Substitutions in a minibinder against a DUF458 domain-containing protein

The surface that the binder covers on its target, a DUF458 domain-containing protein from Spirochaetota, is a stretch of β-strands bearing nonpolar and charged side chains, bordered by loops and helices. The 89-residue binder lies across it with an N-terminal loop, its helices and a loop near residue 62. All structures and binding outcomes here are predictions, with no affinity measurements behind them.

Target sequence: METPKLIFHNLSDEIFSVSEVCAEIEKYINNQQDCVYNLTVGSDSLYQSKETVFVTAIIIHRLGKGARFFYTRRRSMQNLDLCSRLLQETYDSIAVVKEIEKTGIIYLVNDFSIHIDAGDNGDSRKILKECISFVKGYGYNCKVKPDSCAASKVADRFTK

Starting binder: QEEFTEEEYDFGFWAATGAIFLFPKIEALLEEEDSKEVIEEAKEDLKELLAYFEEFEDDEDYDEEDFKETREAIEKLIEELEEYLEENQ

Folding the sequences together gives this model.
Amino acid sequence: METPKLIFHNLSDEIFSVSEVCAEIEKYINNQQDCVYNLTVGSDSLYQSKETVFVTAIIIHRLGKGARFFYTRRRSMQNLDLCSRLLQETYDSIAVVKEIEKTGIIYLVNDFSIHIDAGDNGDSRKILKECISFVKGYGYNCKVKPDSCAASKVADRFTK
Amino acid sequence: QEEFTEEEYDFGFWAATGAIFLFPKIEALLEEEDSKEVIEEAKEDLKELLAYFEEFEDDEDYDEEDFKETREAIEKLIEELEEYLEENQ
């Protein structure tokens, strides 16, 4: 199945294709080859003014040192409830991961996973298991924030 | 399901995820509606995120270049929100 074109940005508003993102990640890894690198894809959404903005990010994490990241976004005029948005976020992440996998970059990293943030309440927990099943069904790893980590509690304020 | 370990969910990782998702949300708010209260809340979130960056900048283990770009982008966005709020008093 052909996928739609994916255009990524960094915070300096530079534009990248998926292959260009992966080339940047390879350069980042090669610059310090004695570090541990994890590659993570995650998505989030915001419903505002009768439209939903979906953001999908590719994050290359140099453990204990820093990170580089790239994001793509799309708008949807659908009125989606929270559970539907989480499912769509998950599908968006899977689509990006499938494109990244084609480049072979996953063999250069220590871990390659999809990050799912279902929040901390029970409202979205009902769908979380379904999202995890979708990700595992494609053969990819899923990870969530740790419950007891101080950094995770700080991050919750910025990813709601 | 599997959780990130604390070593995998360090300052660099959560700072990157916080910045990457917060920026597009704020940009969308500025384009769509005049929601002064929500924009003020977003500004406070950015200032808090910036304070965490400043707290960790002196850590010799962290790659300052990775954080410098993000910190400067946060500062620039805060300035844009302040200008928006001033113009829409």

Each candidate is made from, and compared with, the current lead, initially the starting binder. Residues are the binder's unless identified as the target's.

1. Methionine replaces Glu7, which grazes target His61 and Leu63, and serine replaces Asp66, which hydrogen-bonds to target Tyr28 and the backbone of target Ala67. The candidate is predicted to bind far worse and is dropped. No reliable pose emerges, so the new contacts are unknown, although Asp66 had more to lose.

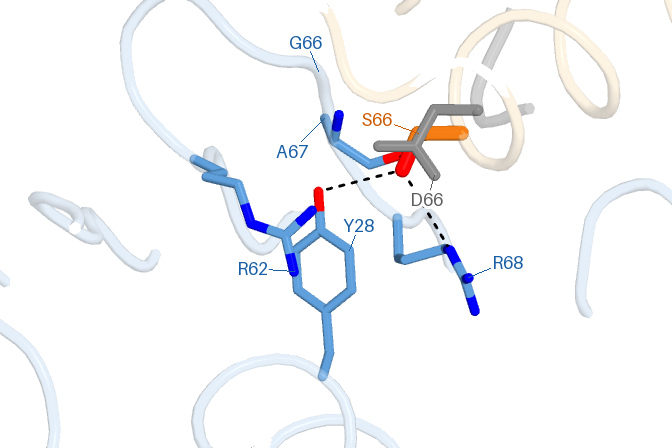
Serine in place of Asp66 near target Tyr28, Ala67 and Arg68, with the old side chain gray, the new one orange and target residues blue. These views use one predicted model apiece and draw its polar contacts as dashes; only those that persist from model to model count as bonds in the text.

2. Aspartate stands in place of Glu8, tyrosine in place of Phe21 and proline in place of Glu32. The originals respectively form a salt bridge with target Lys143, lie against target Asp44, Val55 and Ala57, and touch target Ser49. This is a much poorer predicted binder and is set aside. The pose moves, Asp8 and Pro32 find no stable partner, and Tyr21 retains only target Asp44. Aspartate may be too short to reach the lysine, but any of the three substitutions could be responsible.

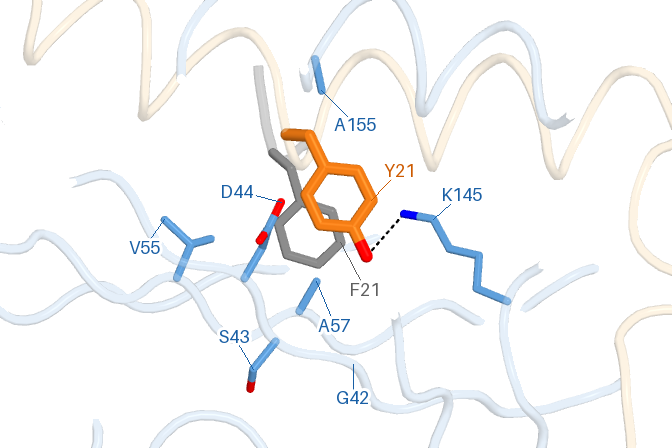
Tyrosine in place of Phe21, with target Asp44, Val55 and Ala57.

3. Leucine replaces Glu3, which rests on target Pro146 near the like-charged target Asp147, and tryptophan replaces Tyr62, which lies against target Gly64 and Lys65. Predicted binding is worse, and neither is kept. Leu3 meets target Val144 instead, while Trp62 only brushes target Lys65. The bulky indole may fit this target loop poorly.

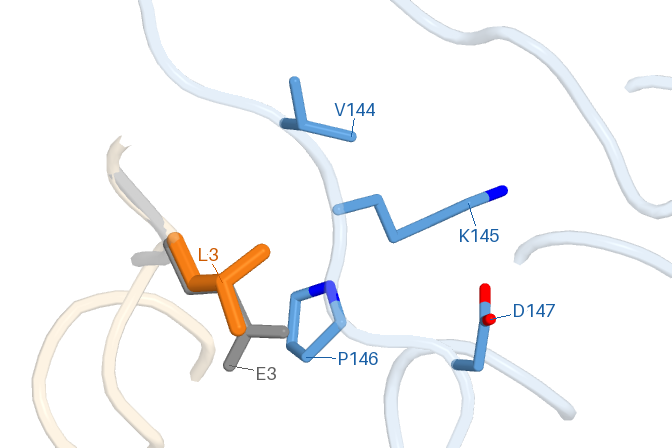
Leucine in place of Glu3, beside target Val144 to Asp147.

4. Glycine takes the place of Ala16, which contacts target Phe69, and glutamate that of Gly18, which skims target Phe158 and Thr159. The candidate is predicted to bind better and becomes the current lead. Neither new residue makes more than glancing contact, but Ile20 gains target Leu11. Removing a methyl group may let the first helix settle differently on the strands, though the contacts offer no clear explanation.

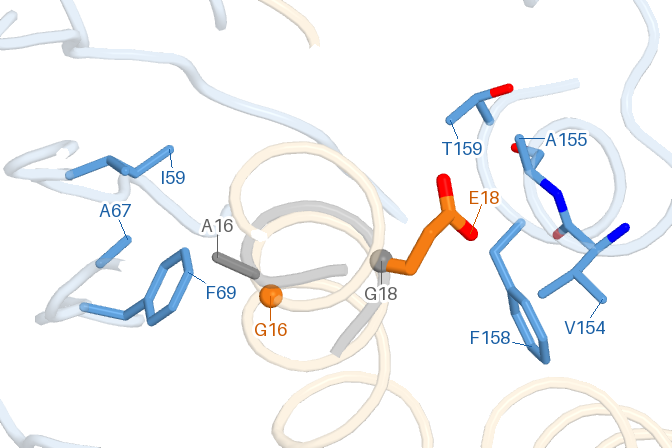
Glycine in place of Ala16 and glutamate in place of Gly18, with target Phe69, Val154, Ala155 and Phe158.

5. Lysine replaces Phe4, phenylalanine replaces Pro24 and serine replaces Asp61. Phe4 sits against target His115, Lys143 and Val144, with a backbone hydrogen bond to the last; Pro24 covers target Val55 and Tyr71; Asp61 hardly reaches the target. The result is a far poorer predicted binder, and the lead stands. In an altered pose, Phe24 still covers its site and Ser61 stays marginal, but Lys4 disengages and Glu2 and Glu3 lose contacts. The missing ring probably helped hold the N-terminal loop down.

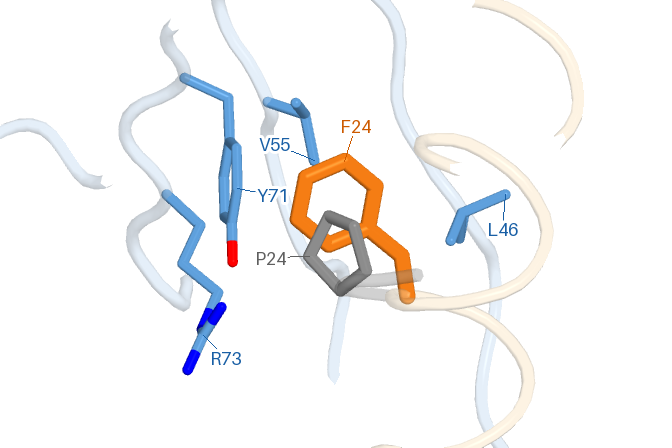
Phenylalanine in place of Pro24, with target Val55, Tyr71 and Arg73.

6. Methionine stands in place of Gly12, histidine in place of Glu32 and leucine in place of Tyr62. Gly12 and Tyr62 only graze target Phe69 and Lys65, respectively, while Glu32 touches target Gln48 near target Glu51. This better predicted binder becomes the current lead. Met12 reaches target Gly66, His32 meets target Ser49, Leu62 settles against target Lys65, and Glu65 gains a salt bridge to target Arg68. Added nonpolar contact and relief of the repulsion between glutamates may both contribute.

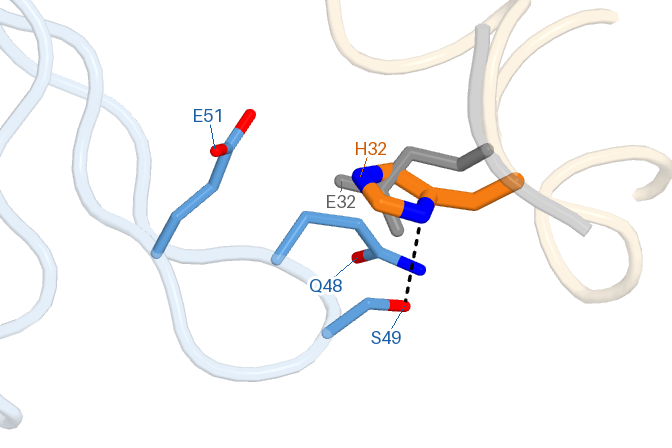
Histidine in place of Glu32, with target Gln48, Ser49 and Glu51.

7. Isoleucine replaces Ala42 and arginine replaces Lys76, neither of which has a consistent target partner. The candidate is predicted to bind about as well, so the lead is retained. Ile42 stays out of the interface. Arg76 hydrogen-bonds to the backbone of target Leu11, a peripheral addition that apparently matters little.

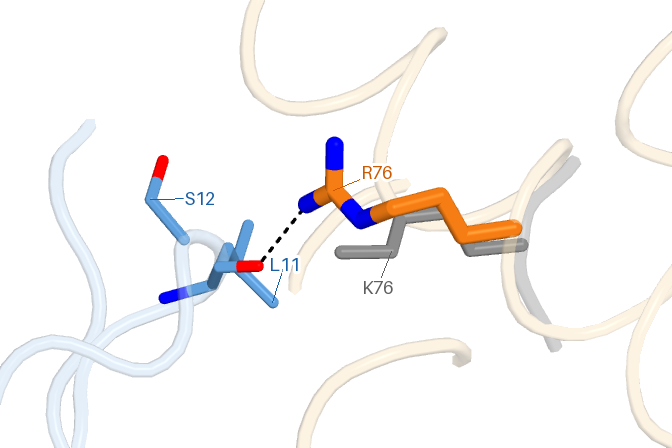
Arginine in place of Lys76, with target Leu11 and Ser12.

8. Aspartate replaces Glu2, whose backbone pairs with that of target Val144, and isoleucine replaces Leu62, which leans on target Lys65. Predicted binding is essentially unchanged, and the pair is not adopted. Ile62 sits more loosely, while Asp2 touches target Lys143 and keeps the backbone bond, which needs no particular side chain.

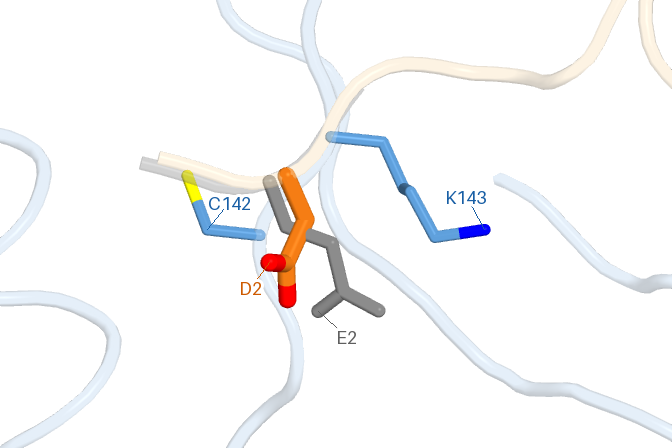
Aspartate in place of Glu2, with target Cys142 and Lys143.

9. Glutamine replaces both Glu27 and Asp63, and aspartate replaces Glu69. Glu27 forms a salt bridge with target Arg73; Asp63 forms one with target Arg62 and hydrogen-bonds to target Gln32 and the backbone of target Lys65; Glu69 touches target Leu11 and hydrogen-bonds to target Ser12. The candidate is predicted to bind much worse and is discarded. All these interactions fade or vanish. Neutral amides cannot form salt bridges, and aspartate probably lacks the reach of Glu69, but their shares of the loss are unresolved.

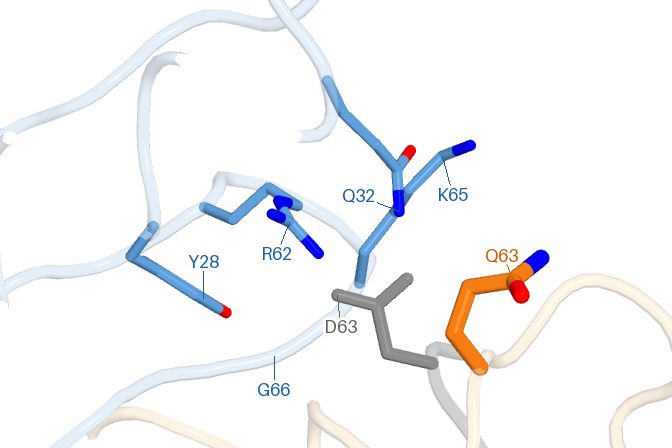
Glutamine in place of Asp63, with target Gln32, Arg62 and Lys65.

10. Valine stands in place of Pro24, which lies on target Val55, Tyr71 and Arg73, and tyrosine in place of Lys25, which pairs with target Asp44 and touches target Leu46. The candidate is a better predicted binder and takes over as the current lead. Val24 keeps the proline's partners and adds target Val53, while Tyr25 rests on target Leu46 without the salt bridge. Nonpolar coverage seems to suit this patch, and removing proline may also steady the helix.

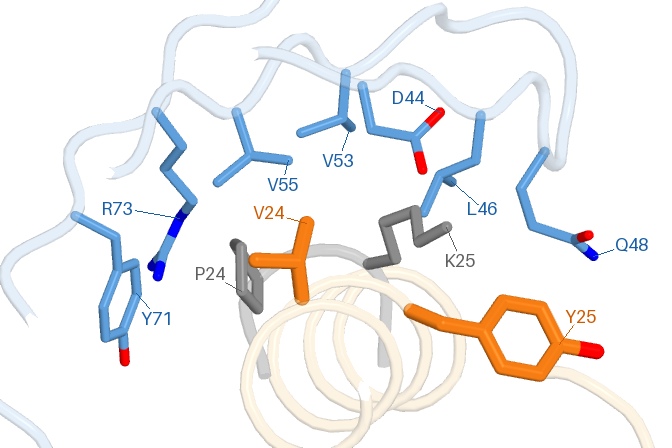
Valine in place of Pro24 and tyrosine in place of Lys25, with target Leu46, Val53, Val55 and Tyr71.

11. Alanine replaces Glu6, which touches target Arg157, and methionine replaces Phe13, which covers target Thr40, Ile59 and His61. The candidate is predicted to bind neither better nor worse, and the lead stays. Ala6 scarcely reaches the arginine, but Met13 covers the same site as the ring, suggesting that nonpolar bulk suffices there.

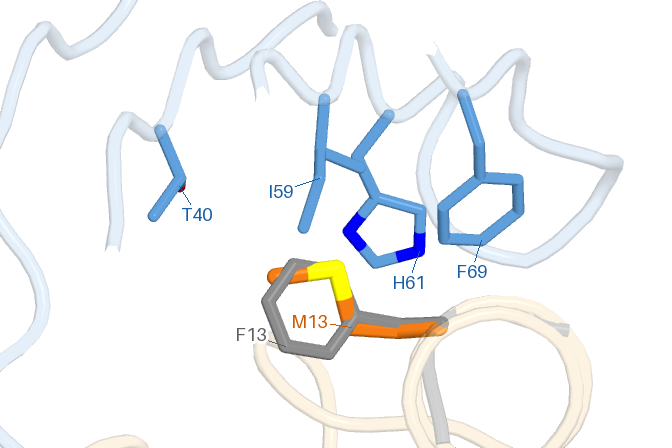
Methionine in place of Phe13, with target Thr40, Ile59 and His61.

12. Glutamate replaces Phe4, the ring against target His115, Lys143 and Val144, and isoleucine replaces Gly16, which lightly touches target Phe69. This much poorer predicted binder is not carried forward. The binder repositions, with Ile16 against target Phe69, Glu4 unengaged, and Gln1 and Glu2 losing contacts. Either charge at position 4 has now accompanied release of the loop, although crowding at position 16 could contribute.

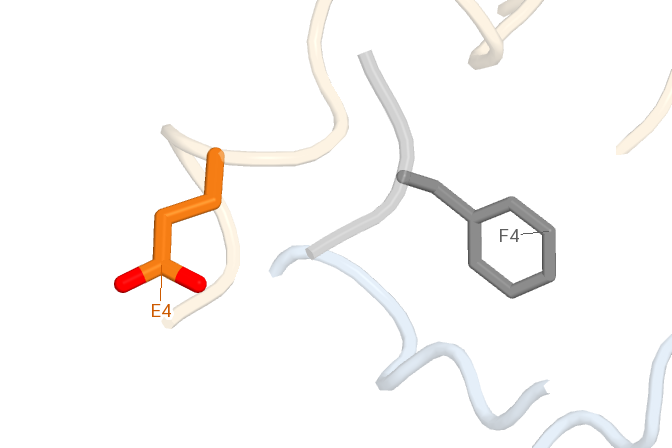
Glutamate in place of Phe4, with the old binder laid onto the new pose and no target residue near enough to draw.

13. Glutamine takes the place of Glu6, next to target Arg157, and asparagine that of Glu65, the salt-bridge partner of target Arg68. Predicted binding is far worse, so both are dropped. Gln6 has no lasting contact, Asn65 only grazes its arginine, and Glu2 loses part of its hold. Since alanine was tolerated at position 6, the lost bridge is the likelier cause.

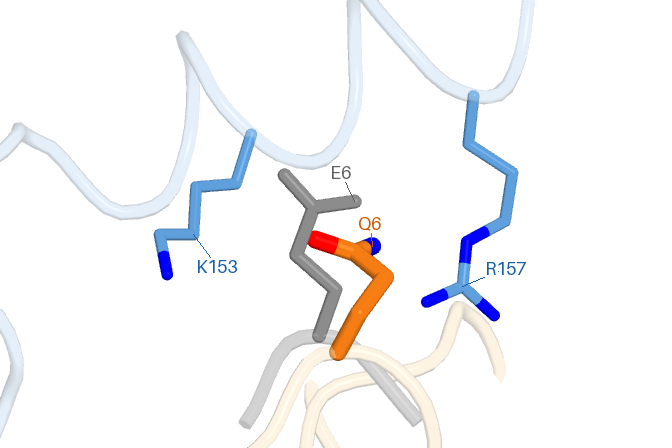
Glutamine in place of Glu6, with target Lys153 and Arg157.

14. Arginine replaces Glu3, on target Pro146 near target Asp147, and glutamine replaces Glu8, which pairs with target Lys143 but lies near target Asp111. The candidate is a comparable predicted binder and does not displace the lead. Arg3 contacts target Val144 and Asp147, and Gln8 hydrogen-bonds to target Lys143. Relief of repulsion may offset the lost salt bridge, and reach may matter more than charge at position 8.

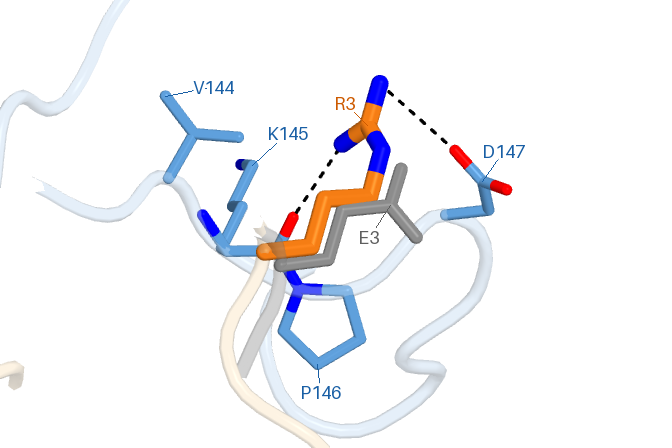
Arginine in place of Glu3, beside target Val144 to Asp147.

15. Glutamate replaces Asp10, which hydrogen-bonds to target His61 and the backbone of target Gly64. Serine replaces Asp66, which bonds to target Tyr28, Ala67 and Arg68. The candidate is predicted to bind far worse and is set aside. Glu10 loses its bonds, and Ser66 keeps the hydrogen bond to the tyrosine but not the backbone bond or the salt bridge. Both candidates with Ser66 fare badly, which implicates it, though it never appears alone.

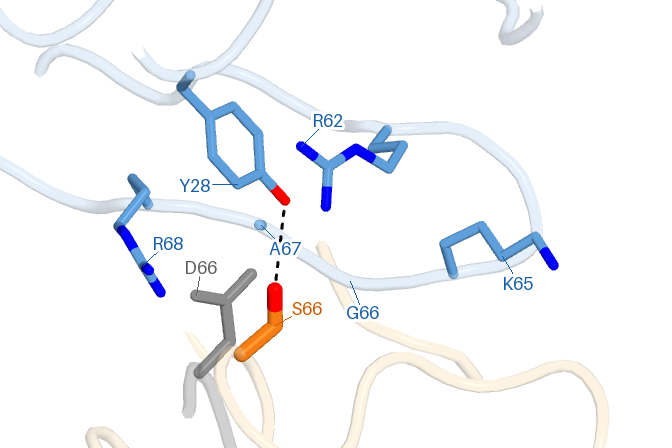
Serine in place of Asp66, with target Tyr28, Ala67 and Arg68.

16. Aspartate replaces Tyr9, leucine replaces Glu69 and methionine replaces Ala73. Tyr9 lies against target Lys145, the other two touch target Leu11, and Glu69 also hydrogen-bonds to target Ser12. A far poorer predicted binder results, leaving the lead in place. The pose changes: Asp9 detaches, Leu69 moves to target Arg68, and Met73 stays on target Leu11. Loss of the ring or of the bond to serine could each account for this.

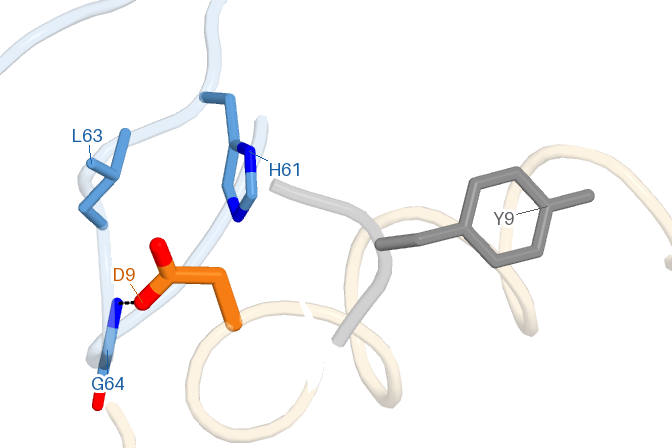
Aspartate in place of Tyr9, with the old binder laid onto the new pose, near target His61, Leu63 and Gly64.

17. Asparagine stands in place of Glu3, on target Pro146, and leucine in place of Phe21, on target Asp44 and Leu46. The candidate is predicted to bind about equally well and is not adopted. Asn3 keeps the proline contact and Leu21 the aspartate contact, so neither the charge nor the ring seems essential here.

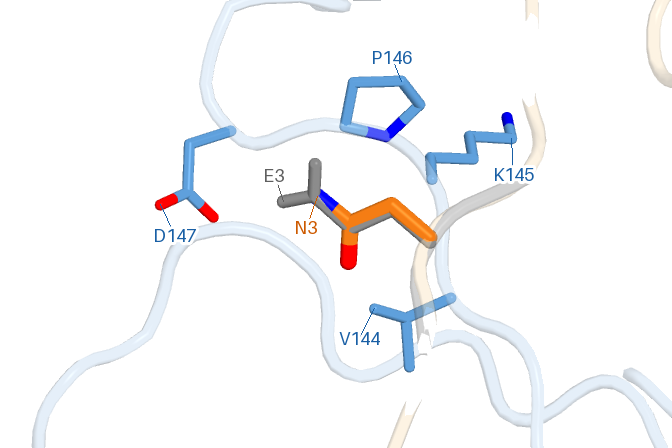
Asparagine in place of Glu3, beside target Val144 to Asp147.

The best design is candidate 10, which carries Met12, Gly16, Glu18, Val24, Tyr25, His32 and Leu62. It has a confidently modelled interface and is predicted to bind far better than the starting binder.

Final binder: QEEFTEEEYDFMFWAGTEAIFLFVYIEALLEHEDSKEVIEEAKEDLKELLAYFEEFEDDEDLDEEDFKETREAIEKLIEELEEYLEENQ

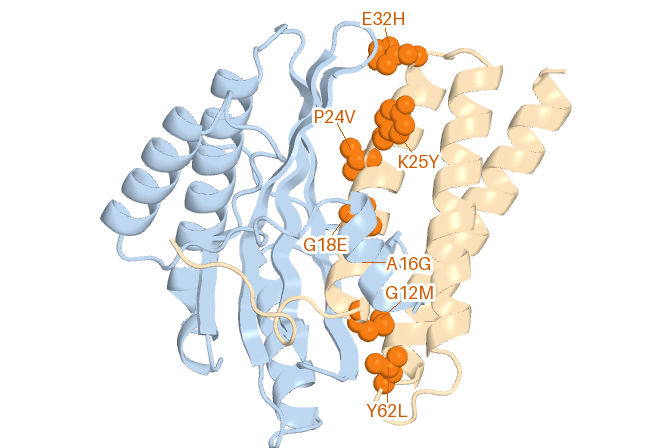
The final complex, with the target pale blue, the binder pale orange and side chains that differ from the start as orange spheres.

Because substitutions come in groups, preferences at single positions remain inferences. The predictions favor an N-terminal loop paired by its backbone with target Val144, with rings at positions 4 and 9, a side chain of glutamate's length at 8 and aspartate at 10. Over the strands they favor nonpolar bulk at 13 on target Ile59, little bulk at 16, valine at 24 on target Val53 and Val55, and tyrosine at 25 on target Leu46. Histidine suits position 32 beside target Glu51, and a medium aliphatic side chain suits 62.

They also favor keeping Glu27, Asp63, Glu65 and Asp66 opposite target Arg73, Arg62 and Arg68, and Glu69 beside target Ser12. Positions 2, 3, 42 and 76 appear more permissive. What to avoid, on the same evidence, is a charge at position 4, aspartate at 8 or 9, tryptophan at 62, and neutralizing the acids that face those arginines.